Mutational analysis of a minibinder against a DUF4304 domain-containing protein

The target was a DUF4304 domain-containing protein from Pseudomonadota: MDAESFIASIHPLLKASGFKKSNATWRKDQGESVAVFNVQKSPWGGGAYCLNMGVYFHALGSEASPTESKCHVQRRLDVDSPASVVEAATEWFHARASLQGAALLAEADSKKGLVFHAVRTAASA

The starting binder was: DEDDDSNNFNDPADAAVVVDVDKALEEIEGEPVEEILDFFERNFARGKISPAQLLEVMRRLGLV

Here is the predicted structure of the unmutated complex.
């Protein structure tokens, strides 16, 4: 399945979960944070693409519509069926909807994804 | 409330955002090397850092 077909299939599922799409990025306000889902094409062609997830915390920055790379916690998700991807992403976003939740999870699983220092500092309060 | 129907993978607003390499490394210092490299490779693929900046990051990580 190419990137365009994947986007067409996952768009209604993310919309049903409360996300709004802008280009290849979907955002959902979770109160304390913005959940960000992004489809990134390979610049080299061949139809390859990556799925990127991020959570941006309002306590740590003032972006209303953050890009995935500005998010304070980030993780790449393996390409799978659109329904499976939405289920995995929704679980990941929900678990990290609060800064304290994200900080605790980052401490428990330090080897998966990327966590900004400011998030880890919140855990050591 | 309106969704965008376009699929621009290189969003011009995102591409206009320049990554400060020193500041970004400060934010993520101590993370696994492969995750730091992946972060900068993603930004490189989006045009937000130059080949020279990516090489400098690799040097600071001890990869070159």

All structures and outcomes were computed rather than measured, and real binding may differ.

Design 1 introduced D3E/D4T into the N-terminal loop of the starting binder, the initial reference. D3 had contacted target H11, K15 and K21, and D4 target K21 to N23. Carrying both mutations, the binder was about unchanged in predicted binding. E3 touched only target K21 and T4 made no steady contact, suggesting that the lost interactions mattered little. Neither mutation was kept.

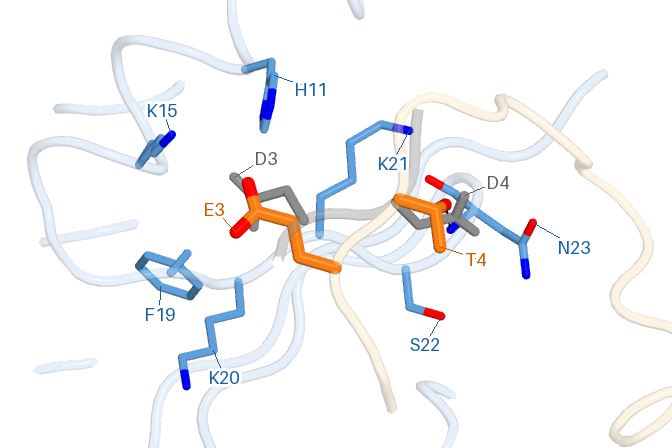
D3E/D4T near target H11, K15 and K21, with old side chains gray, new ones orange and target residues blue. Throughout, dashed lines are the polar contacts of just the one model drawn; the text counts only contacts that most of the models share.

Design 2 combined D4P/D5L in that loop with R42Y in helix 2. D4 and, marginally, D5 had touched target K21, while R42 had contacted target Q40, E68 and Q74. Engineered into the reference, the mutations greatly loosened modelled binding. No reliable pose emerged, possibly because tyrosine could not replace the salt bridge to E68.

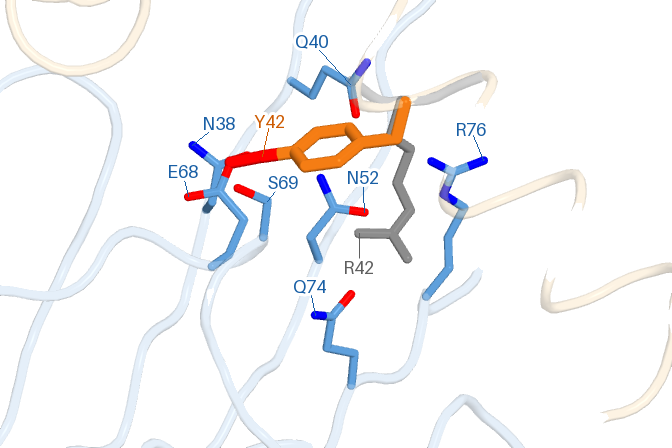
R42Y near target Q40, E68 and Q74.

Design 3 carried the loop mutations D1S/N8I/A16G. D1 had rested against target K20 and N8 against target N23, while A16 had no steady partner. Predicted recognition of the target improved, and this design became the reference. I8 formed a backbone-to-backbone hydrogen bond with target A24, S1 and G16 made no lasting contact, and D4 released target K21 and S22. The new bond may have anchored the loop better, although no mutation was isolated.

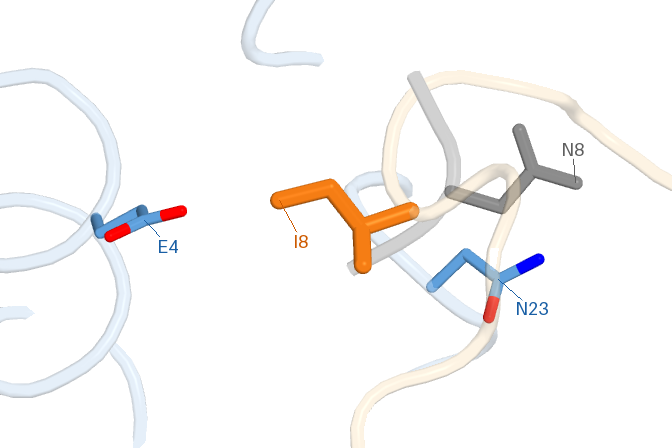
N8I near target E4 and N23.

Design 4 tested E27I/R42Q. E27, in helix 1, had lain against target F116 and paired its backbone with target H117, and R42 had bridged to target E68. With these mutations in place, the binder was expected to bind far worse. Its placement was uncertain, and loss of the arginine's charge was one plausible cause.

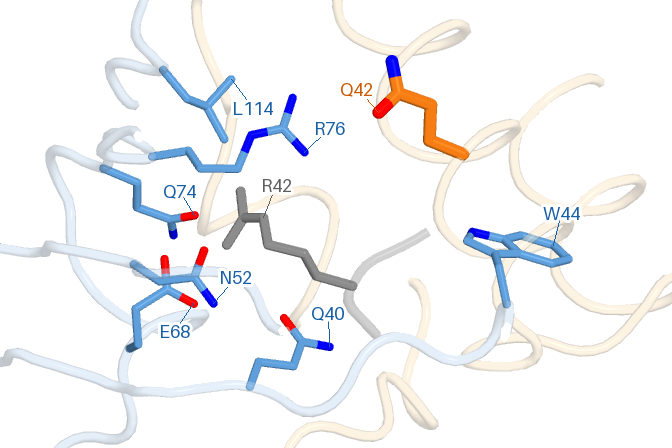
R42Q laid onto the reference pose, near target Q40, E68 and Q74.

Design 5 made A24E/I28L/D38S across helices 1 and 2. A24 had no regular contact, I28 had packed against target L114 and F116, and D38 had formed a salt bridge with target R76. The resulting binder was severely impaired in predicted binding. The model could not place it reliably, perhaps owing to the missing charge pair or altered hydrophobic fit.

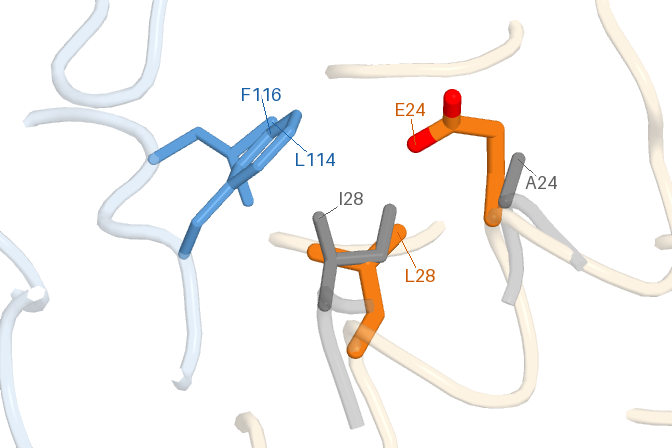
I28L and A24E with target L114 and F116.

Design 6 placed A45S/R46H in helix 2. A45 had touched target P43, and R46 had hydrogen-bonded to target N38 and bridged to target E68. The mutations greatly loosened computed binding. Both new residues reached target Q40, but H46 lost N38 and kept only a hydrogen bond to E68, and binder D11 lost its salt bridge to target R27. The shorter, mostly neutral histidine probably replaced arginine poorly.

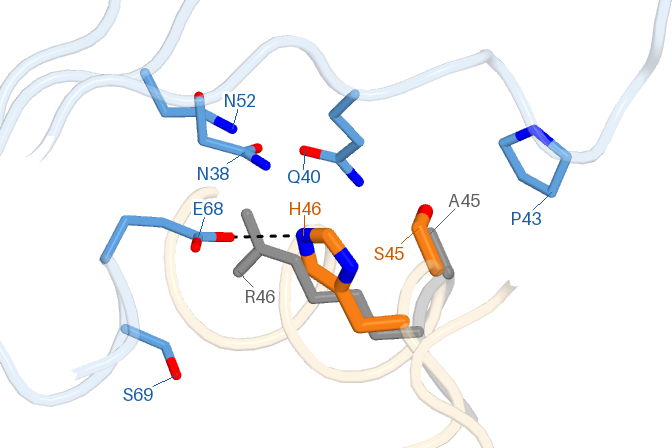
A45S/R46H near target N38, Q40, P43 and E68.

Design 7 carried F9V/E31K/N43H. Loop residue F9 had nestled among target A3, I7, A24, V39 and K41. E31, between the helices, had contacted target L114, V115 and R120, and N43 had hydrogen-bonded to target S69. Predicted recognition deteriorated sharply, leaving no dependable pose. Valine may have underfilled the largely hydrophobic patch, and lysine may have repelled R120.

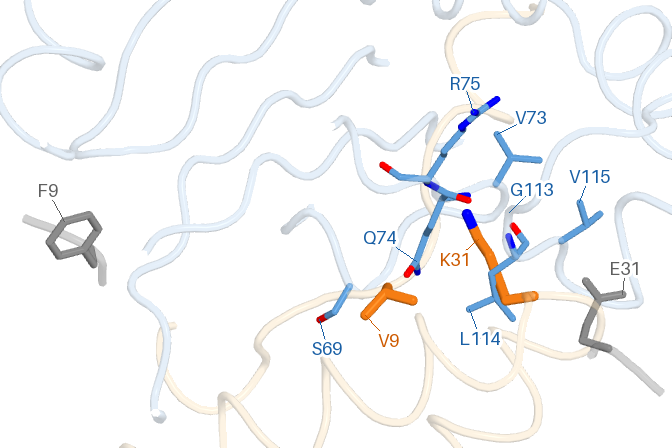
F9V/E31K laid onto the reference pose, with target L114 and V115.

Design 8 tested N10S/E35T. The N10 backbone had bonded to target N23, and E35, in helix 2, to the backbone of target G113. With this pair in place, the binder was expected to bind far worse. S10 retained its bond, whereas T35 touched target L114 instead, suggesting that threonine was too short to reach G113.

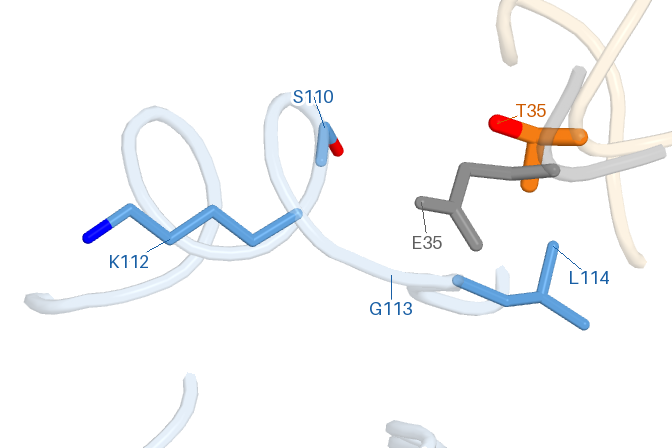
E35T near target G113 and L114.

Design 9 made E27D/F39E. E27 had engaged target F116 and H117, and F39, in helix 2, had lain against target S69, Q74 and L114. Carrying these mutations, the binder was greatly impaired in modelled binding. Its position was unresolved, but burying a carboxylate in place of an aromatic ring was probably costly.

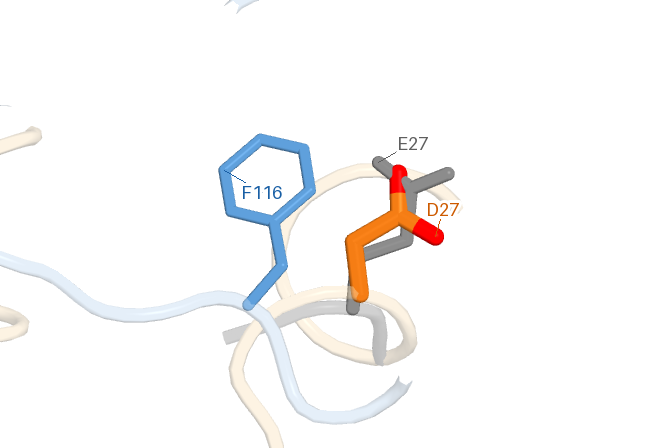
E27D beside target F116.

Design 10 carried P12S/E27L. Loop residue P12 had grazed target S22 and N23, and E27 had met target F116 and H117. Engineered into the reference, the pair loosened predicted binding. L27 preserved both contacts, but S12 disengaged and binder F9 lost target A3, I7 and V39. The rigid proline may have helped to position F9.

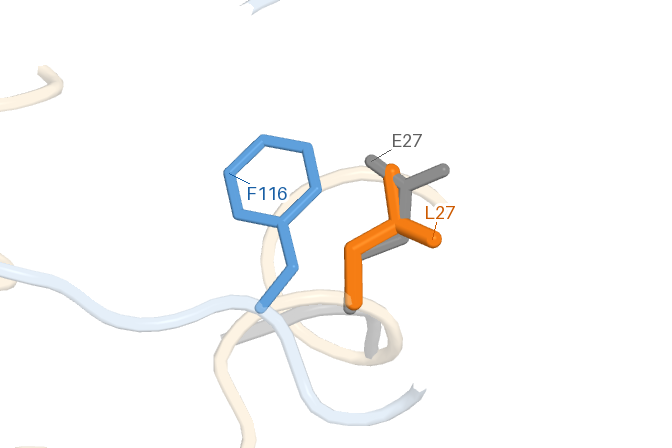
E27L beside target F116.

Design 11 introduced V17Y/E27Y/R42Y. Loop residue V17 had brushed target K70, E27 had leaned on target F116, and R42 had paired with target E68. Computed recognition deteriorated greatly, and no trustworthy complex was obtained. Added bulk or the lost salt bridge could have been responsible.

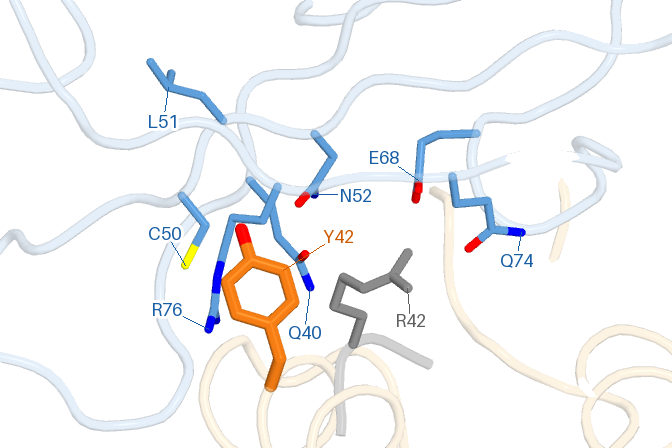
R42Y laid onto the reference pose, near target Q40, E68 and Q74.

Design 12 tested P12Q/E31R. P12 had lightly touched target S22 and N23, and E31 had formed a salt bridge with target R120. With both changed, the binder was predicted to bind far worse and had no well-defined pose. Charge reversal opposite R120 and a more flexible loop were both possible causes.

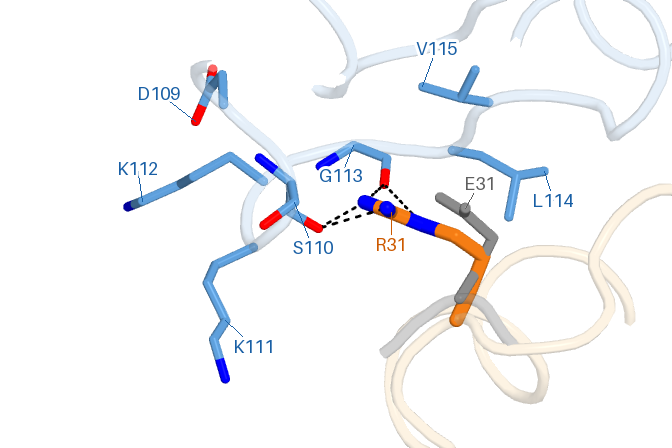
E31R near target G113, L114 and V115.

Design 13 placed D3Y/S6K at N-terminal positions that had no steady target contact in the reference. Carrying them, the binder was improved in predicted binding and became the reference. Neither new residue engaged the target, although binder F9 gained contact with target E4. The contacts did not clearly explain the improvement.

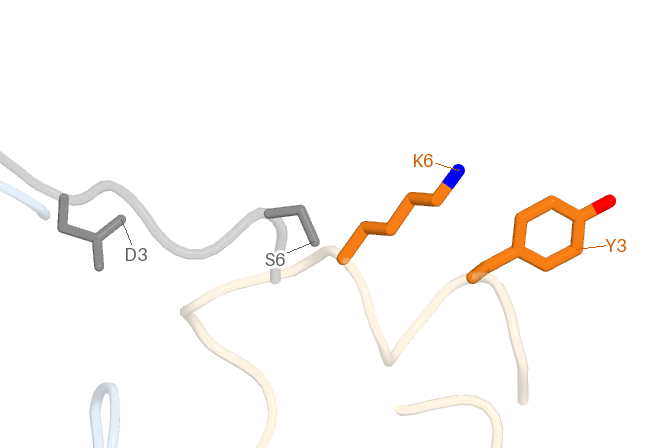
D3Y/S6K, with the old binder laid onto the new pose and no target residue close enough to draw.

Design 14 made E35I/R42I in helix 2. E35 had touched target G113 and L114, and R42 target Q40, E68 and Q74. The mutations greatly loosened modelled binding. The binder could not be placed with certainty, plausibly because isoleucine side chains offered neither charge nor hydrogen bonds.

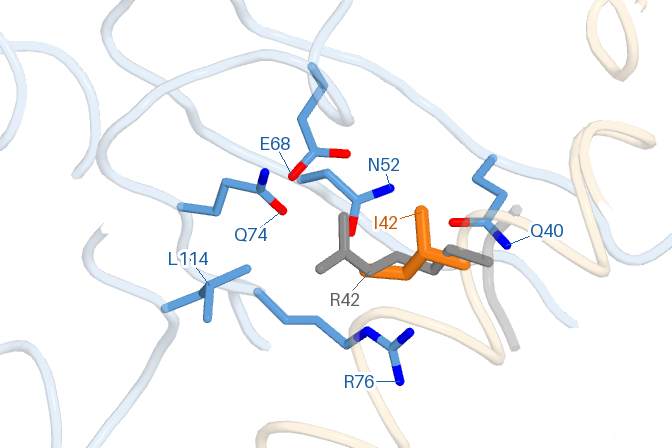
R42I near target Q40, E68 and Q74.

Design 15 carried N43L/K48L. N43, in helix 2, had hydrogen-bonded to target S69, while K48, in the following loop, had no steady partner. Predicted recognition improved, and this design became the reference. L43 only skimmed S69 and L48 stayed unengaged, so the hydrogen bond appeared dispensable. The contacts did not account for the gain, though leucine may have stabilized the helix.

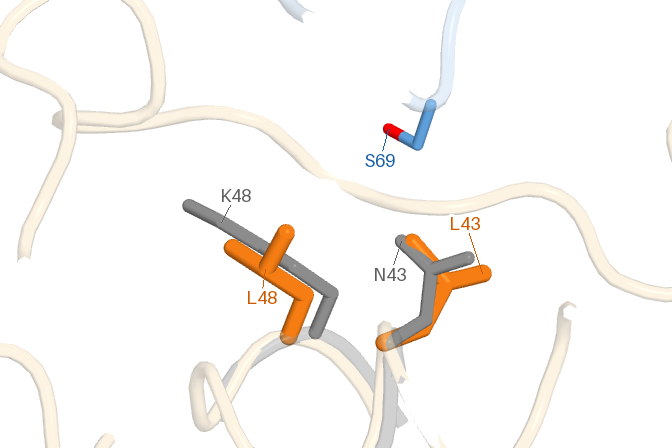
N43L/K48L with target S69.

Design 16 tested I28Q/R46K. I28 had rested on target L114 and F116, and R46 had linked target N38 and E68. With these mutations in place, the binder was expected to bind far worse. No reliable pose was found. Glutamine may have suited the hydrophobic patch poorly, and lysine may have failed to hold both polar partners.

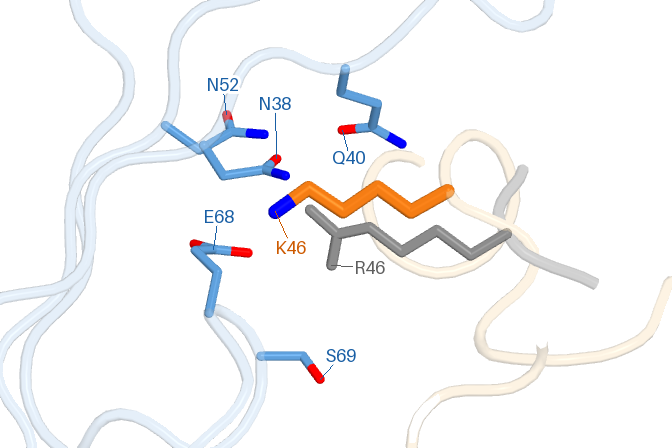
R46K laid onto the reference pose, near target N38 and E68.

Design 17 made E27Q/I28M in helix 1, where the original pair had covered target L114, F116 and H117. The resulting binder was severely impaired in predicted binding, and its placement was uncertain. The lost charge or the loss of isoleucine's branched shape may have contributed.

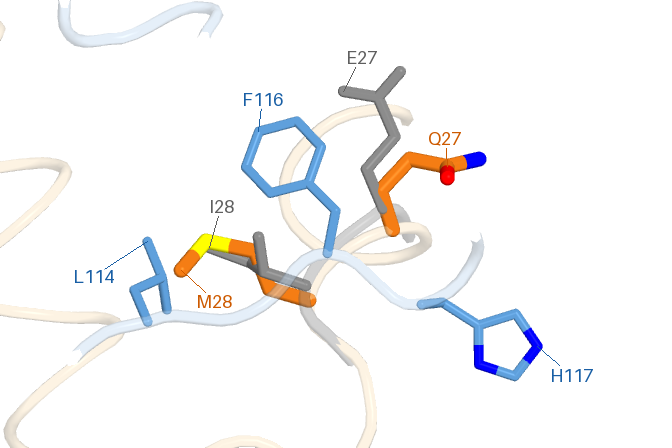
E27Q/I28M laid onto the reference pose, near target L114, F116 and H117.

Design 15 was the best overall, combining D1S/D3Y/S6K/N8I/A16G/N43L/K48L, and was predicted to bind far better than the starting binder. Its sequence was: SEYDDKNIFNDPADAGVVVDVDKALEEIEGEPVEEILDFFERLFARGLISPAQLLEVMRRLGLV

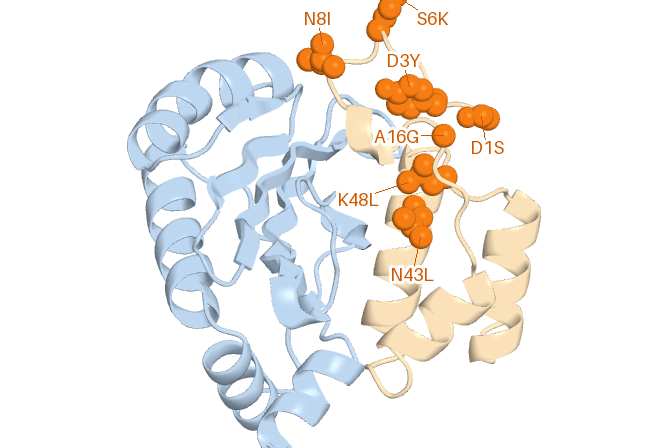
The final complex, with the target pale blue, the binder pale orange and side chains differing from the start as orange spheres.

The predictions favored arginines at binder positions 42 and 46 facing target E68, acidic residues at 11, 31 and 38 facing target R27, R120 and R76, respectively, and glutamate at 35 reaching target G113. They also favored hydrophobic packing by binder F9 around target I7 and V39, by I28 on target L114 and F116, and by F39 on L114. Binder I8, N10 and E27 added backbone hydrogen bonds.

Designs that shortened, neutralized or reversed the charged interface residues in and between helices 1 and 2, reshaped the hydrophobic anchors or replaced P12 were disfavored. Predicted gains came from peripheral changes, mostly in loops, that left this core intact. Because mutations were always tested in groups, each position's contribution remained an inference.